# Fitting a nanobody to a YgiT-type zinc finger protein

A glutamate sits midway along a helical stretch of this bacterial YgiT-type zinc finger domain protein, between a valine and a lysine. Around it, greasy and charged side chains mingle, and a nearby strand adds two leucines and an arginine.

The target: MQCPVCGGVMEAGKTSLTLERSMERIIVIKNVPALVCKQCGENFIDISVSKQVEKMVISAEKSGIKLGFLEFDQAA

The starting nanobody: QVQLVETGGGLVQPGGSLRLSCTASGFTISDLYMTWYRQAPGKQRELVAVIGPLSIYINYTDSVRGRFTISRDNTKNMVYLQMNSLKPEDTAVYYCNVEDGDSWGQGTQVTVSS

In silico complex, binder last:
């Protein structure tokens, strides 16, 4: 598969997403499944993975986490 | 009172652009999936675009992909639909709603005609 940004090779892999909700609310989600371009580093996240990411972040914020690292969990 | 109010529609020539706005009042959209639908005369209401609470999940129906852009501003409690390269087939009343919402506003008319 070719990267739509640079034409490089896309491979299945993992990426980290940094979500800045505000200056004081930053959550990083690690090990998110993605297609990752080996050439430019662009990543593309599947729709179902995107929904799970949003659920995890919203849940963490409701639990009072303002700054933190989360591990991606498809099963949750 | 819970309301969603759509604005920004109008008459535009093919190839033109419009930006629709959706203002929510009586509730907060920041944790909700928000959706644009449209309904042409004599047709069923159809999904146009969906955006998740964090603007990470974004999806479009195939006929608008690449031409329309959904976005949101949670601090203003608003959702937007930027419509570029408009075609006569895009003529419809456009509605916003929460995902799985069954209560509809008046919508905003978009007419694409030469």

That glutamate is the target's Glu54, with both chains numbered sequentially rather than by an antibody scheme. Every structure and outcome here comes from computer prediction, not from experiment. Each step modifies the parent, the best design so far. The first parent has no reliably modelled position on the target.

## Step 1: Y57L

Replacing the binder's Tyr57, in CDR2, with leucine is predicted to be deleterious. The change removes a ring and a hydroxyl, but neither version docks convincingly, so contacts cannot explain the drop.

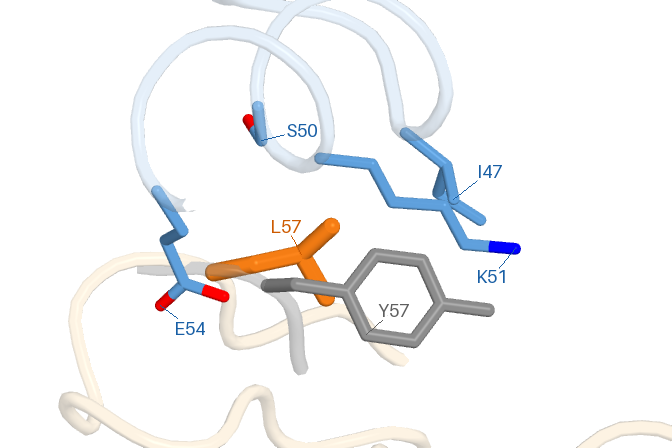
Y57L near the target's Ile47, Ser50, Lys51 and Glu54, with the old side chain gray, the new one orange and target residues blue. Each close-up shows one of several predicted models, with close polar atoms joined by dashes; the discussion ignores those that don't recur across predictions.

## Step 2: L54H

Computed binding goes down when histidine replaces Leu54 in the same loop. A greasy side chain becomes a small polar ring, again with no dependable structure to interpret.

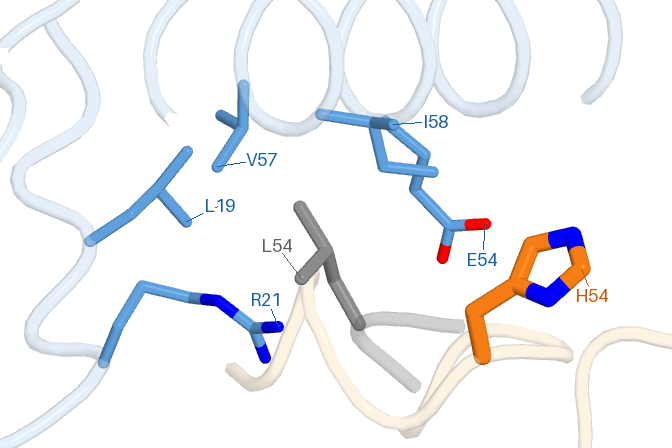
L54H beside the target's Leu19, Arg21, Glu54, Val57 and Ile58.

## Step 3: D31E

Lengthening Asp31 in CDR1 to glutamate is predicted to be neutral. The longer acid grazes the target's Ile58 and Lys62, and the parent stays.

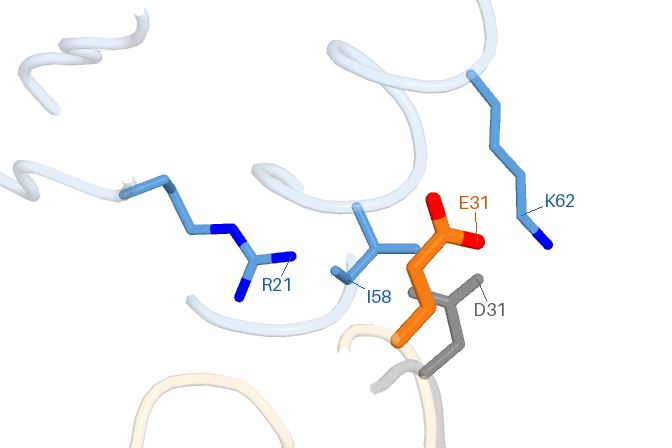
D31E with the target's Arg21, Ile58 and Lys62.

## Step 4: L54I

Isoleucine at binder position 54 leaves computed binding about level. Moving the branch point preserves size and greasiness, and the nanobody's placement remains uncertain.

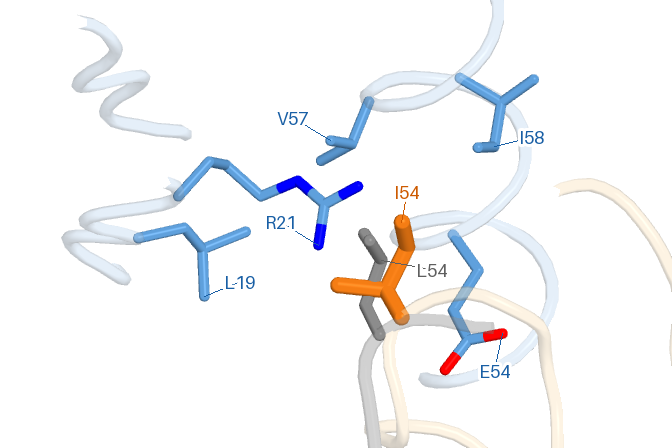
L54I near the target's Leu19, Arg21, Glu54, Val57 and Ile58.

## Step 5: L54Y

With tyrosine there, the nanobody is predicted to bind more tightly, and it becomes the parent. A defined interface appears: Tyr54 rests against the target's Arg21, Glu54, Val57, Ile58 and Glu61, with a backbone hydrogen bond to Glu54. A broad ring plausibly covers the valine, the isoleucine and the carbon stems of the charged residues better than leucine can.

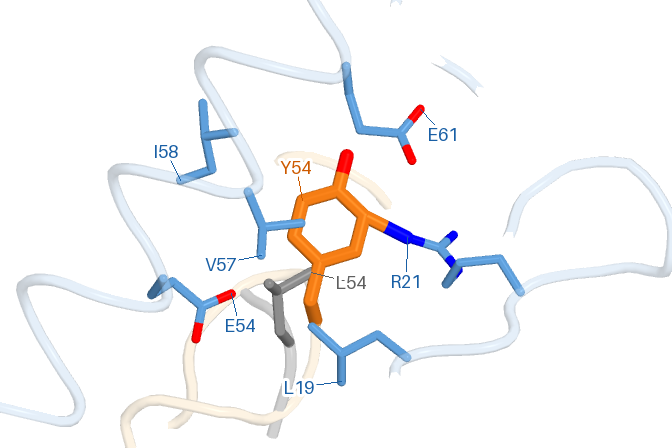
L54Y among the target's Leu19, Arg21, Glu54, Val57, Ile58 and Glu61.

## Step 6: I56L

Swapping Ile56 in CDR2 for leucine makes no real difference to the score. The residue trades the target's Val57 for Leu17 while retaining Ser50, Val53 and Glu54. The binder's Ser30 and Asp31 gain polar links to Arg21, but Asp31 also nears the like-charged Glu61, and Pro53, Tyr54 and Tyr57 lose some packing. These shifts may cancel, and Ile56 stays.

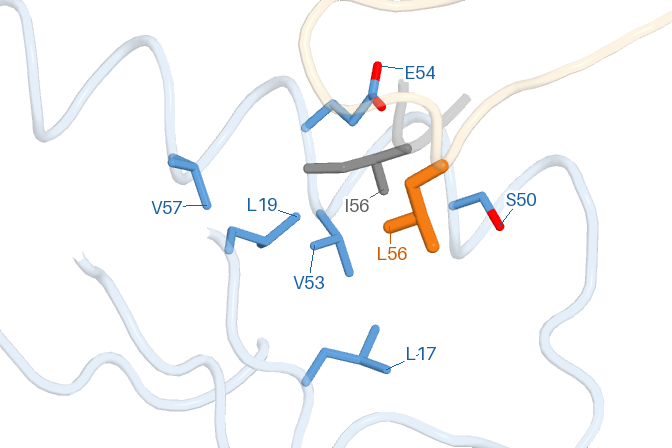
I56L with the target's Leu17, Leu19, Ser50, Val53, Glu54 and Val57.

## Step 7: Y54D

The predicted effect of aspartate in place of the binder's Tyr54 is strongly negative. The model no longer settles on a complex. A short acid probably cannot cover the target's Val57 and Ile58, and it would bring negative charge toward Glu54 and Glu61.

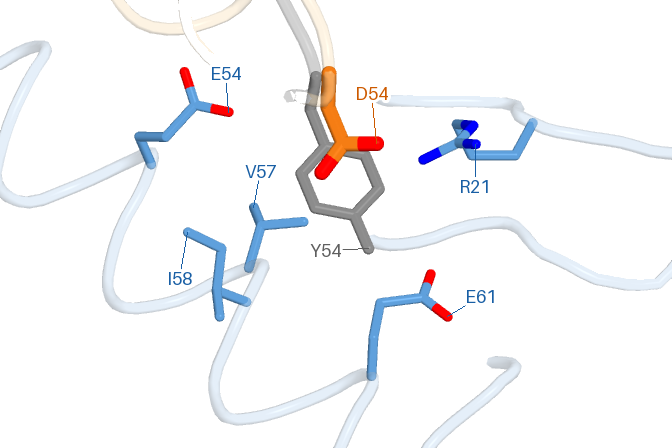
Y54D laid onto the parent's pose, near the target's Arg21, Glu54, Val57, Ile58 and Glu61.

## Step 8: Y33F, Y54F and S55G

Computed binding goes up when Tyr33 in CDR1 and Tyr54 both become phenylalanine and Ser55 becomes glycine. All three changes carry forward.

Binder residue 33 moves from the target's Ile58 to Lys51 and Lys55, whose long carbon stems can support a ring. Phe54 gives up Glu61 and reaches Leu19, a fitting neighbor for a ring without a hydroxyl. Gly55 forms a backbone hydrogen bond to the target's Glu54, which serine only brushed.

Elsewhere, the binder's Ser30 gains a backbone hydrogen bond to Arg21, Glu99 in CDR3 pairs with Lys51, and Ile56 leaves Val53 and Val57. No single change can claim the gain.

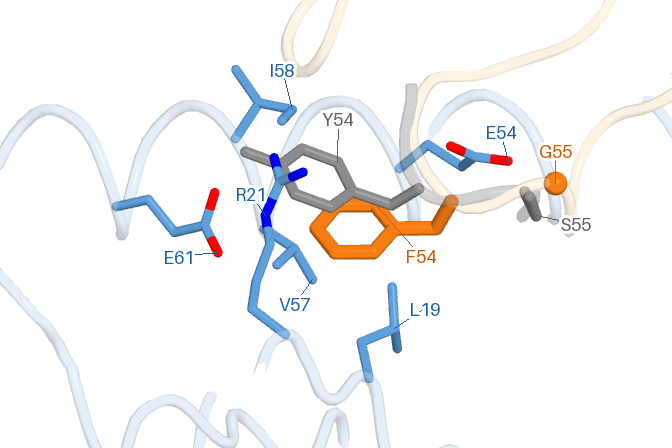
Y54F and S55G beside the target's Leu19, Arg21, Glu54, Val57, Ile58 and Glu61.

## Step 9: S30V, I56K and N59L

This trio is far inferior by the score, and it has no trustworthy pose. In the parent, Ser30 hydrogen-bonds to the target's Arg21, Ile56 lies against Leu19, Ser50 and Glu54, and Asn59 meets Ile47. Lysine's charge may be unwelcome beside Leu19, though either new hydrophobic residue could also be responsible.

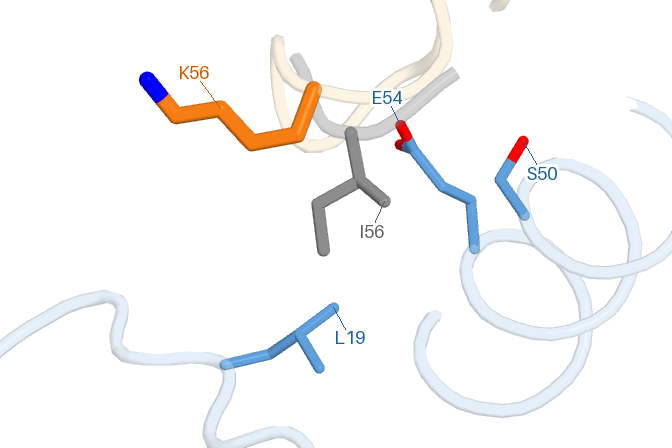
I56K laid onto the parent's pose, with the target's Leu19, Ser50 and Glu54.

## Step 10: F33D, F54M and I56E

Together, these changes send computed binding sharply down. Both of the binder's phenylalanine contacts are replaced, an acid is introduced where Ile56 met the target's Glu54, and the docking becomes unreliable. Lost packing and charge repulsion are plausible causes that this step cannot separate.

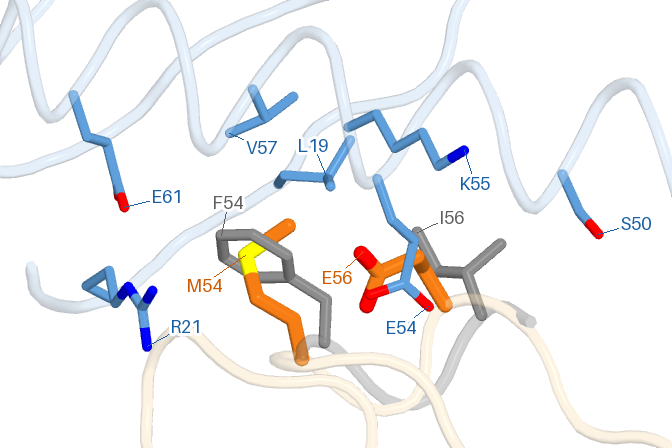
F54M and I56E laid onto the parent's pose, near the target's Leu19, Arg21, Ser50, Glu54, Lys55, Val57 and Glu61.

## Step 11: I58M

Methionine in place of the binder's Ile58 is predicted to be neutral and is not kept. Both side chains merely skim the target's Ile47, suggesting that this CDR2 position contributes little.

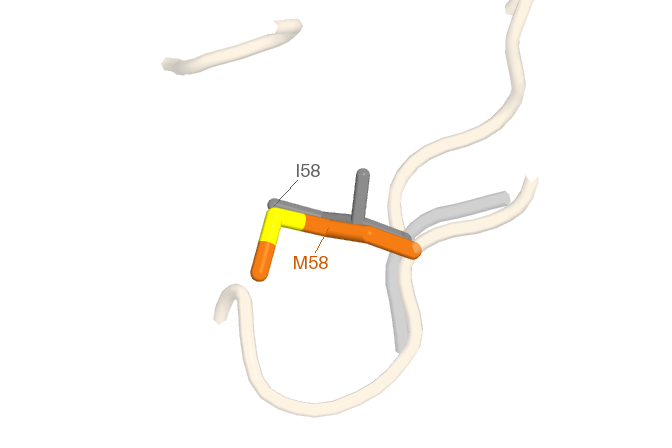
I58M, with no target residue close enough to be drawn.

## Step 12: D31L

Computed binding holds steady with leucine at binder position 31, so the parent remains. Asp31 forms a salt bridge with the target's Arg21 and touches Ile58, but sits near the like-charged Glu61. Leucine instead leans on Glu61 and Lys62. The binder's Ser30 loses its hydrogen bond, while Phe54 and Ile56 add packing. Extra packing and relief from repulsion may offset the lost polar links.

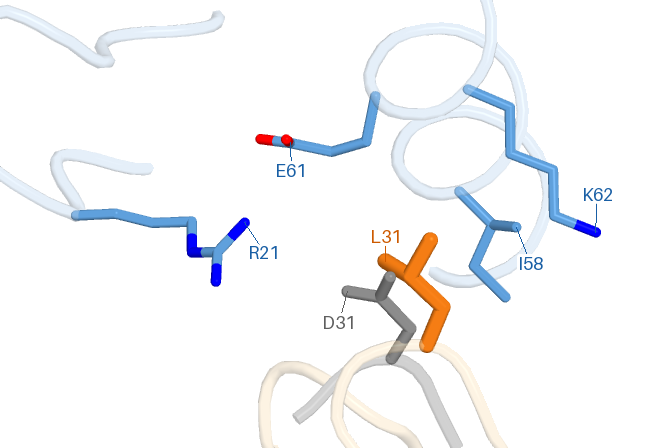
D31L among the target's Arg21, Ile58, Glu61 and Lys62.

## Step 13: D31K

With lysine at that position, the nanobody is predicted to bind much more weakly. Lys31 makes only glancing contact with the target's Ile58 and Glu61. The salt bridge and Ser30's hydrogen bond disappear, and the binder's Phe33 leaves Lys55, although Phe54 gains Glu61. Leucine lost the same polar links without penalty, so the likelier problem is a positive charge near the target's Arg21 and Lys62.

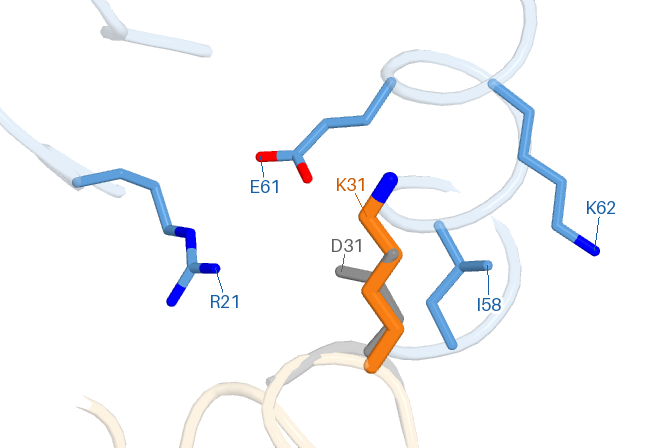
D31K with the target's Arg21, Ile58, Glu61 and Lys62.

## Step 14: G52N, F54H and I56Y

These three CDR2 changes are predicted to be severely deleterious, leaving no credible pose. Asparagine adds bulk where Gly52 skirts the target's Glu54, histidine puts a polar ring by Leu19 and Val57, and tyrosine may crowd the space Ile56 occupied. Histidine also fared poorly in step 2, but the blame here cannot be assigned.

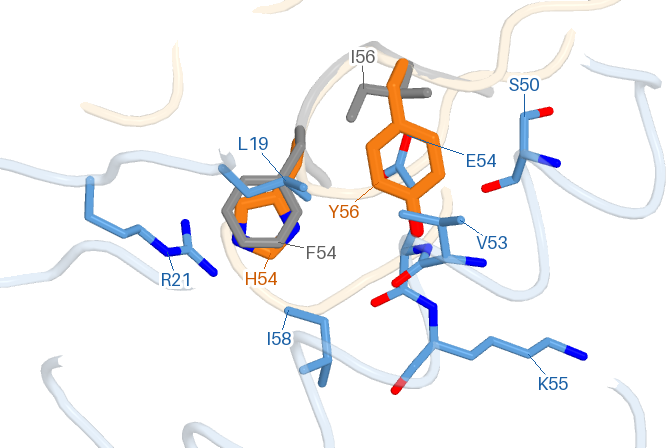
F54H and I56Y laid onto the parent's pose, near the target's Leu19, Arg21, Ser50, Val53, Glu54, Lys55 and Ile58.

## Step 15: I56L

On the current parent, the predicted effect of leucine at position 56 is positive, and the change is kept. The residue exchanges the target's Leu19 for Val53, retaining Ser50 and Glu54 along with the backbone hydrogen bond. The binder's Asp31 also gains a salt bridge with Lys62. The same swap was neutral in step 6, so its value appears to depend on the changes made in step 8.

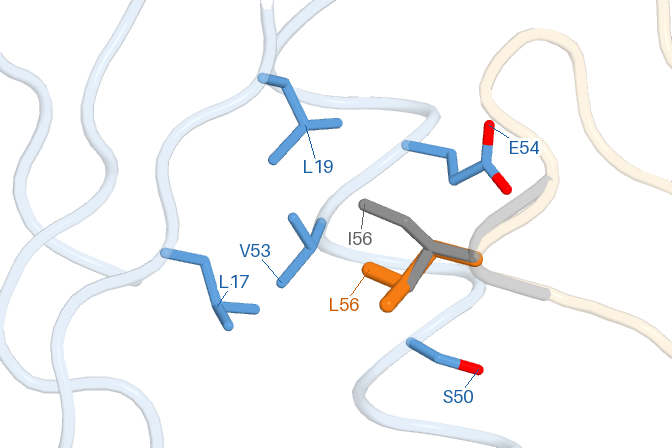
I56L beside the target's Leu17, Leu19, Ser50, Val53 and Glu54.

## Step 16: F54L

Returning binder position 54 to leucine lowers computed binding. Leucine still meets the target's Leu19, Arg21, Glu54 and Val57 but no longer reaches Ile58, and Asp31 loses its bridge to Lys62. This single change supports the idea that the patch needs the span of a large ring.

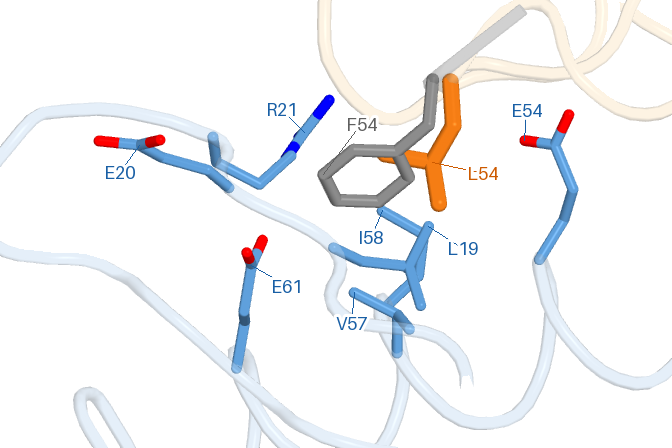
F54L with the target's Leu19, Glu20, Arg21, Glu54, Val57, Ile58 and Glu61.

## Step 17: G52R

Arginine in place of the binder's Gly52 is far inferior by the score. Glycine lightly touches the target's Glu54, whereas the variant cannot be placed with confidence. Despite the acid nearby, arginine may be too bulky, or may be repelled by the target's Lys51 and Lys55.

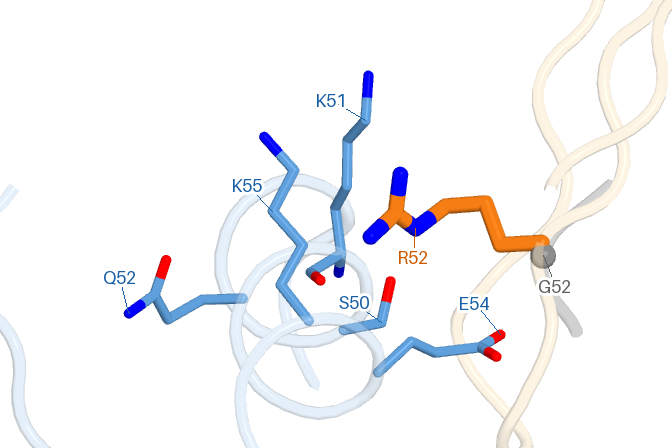
G52R laid onto the parent's pose, near the target's Ser50, Lys51, Gln52, Glu54 and Lys55.

## The resulting design

The best design comes from step 15 and carries Y33F, L54F, S55G and I56L. It is far superior to the start by the score, though its modelled interface is only moderately confident.

Its sequence: QVQLVETGGGLVQPGGSLRLSCTASGFTISDLFMTWYRQAPGKQRELVAVIGPFGLYINYTDSVRGRFTISRDNTKNMVYLQMNSLKPEDTAVYYCNVEDGDSWGQGTQVTVSS

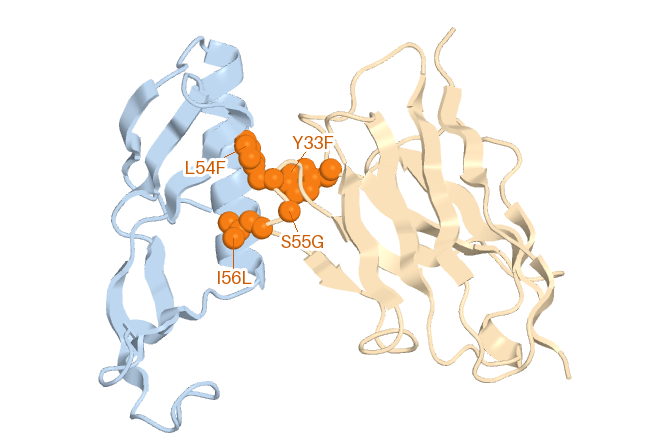
The final complex, with the target pale blue, the binder pale orange and side chains that differ from the start as orange spheres.

## What this target wants

The predictions favor a CDR2 loop wrapped around the target's Glu54, which makes backbone hydrogen bonds with binder residues 54 through 57. Binder position 54 does best with phenylalanine or tyrosine, covering the patch around the target's Val57 and Ile58. Leucine suits position 56 in the final loop, while Tyr57 lies along the target's Ile47, Ser50 and Lys51. Glycine is favored over arginine at 52. Gly55 and Phe33 belong to the best design, though neither was tested alone.

Around this core, the binder's Asp31 and Glu99 pair with the target's Lys62 and Lys51, and Ser30 bonds to Arg21. Position 31 also tolerates leucine. The predictions argue against lysine at 31, arginine at 52, leucine at 57, and an acid, histidine or smaller aliphatic side chain at 54. Charged residues at 56 are suspect too, although they appeared only alongside other changes.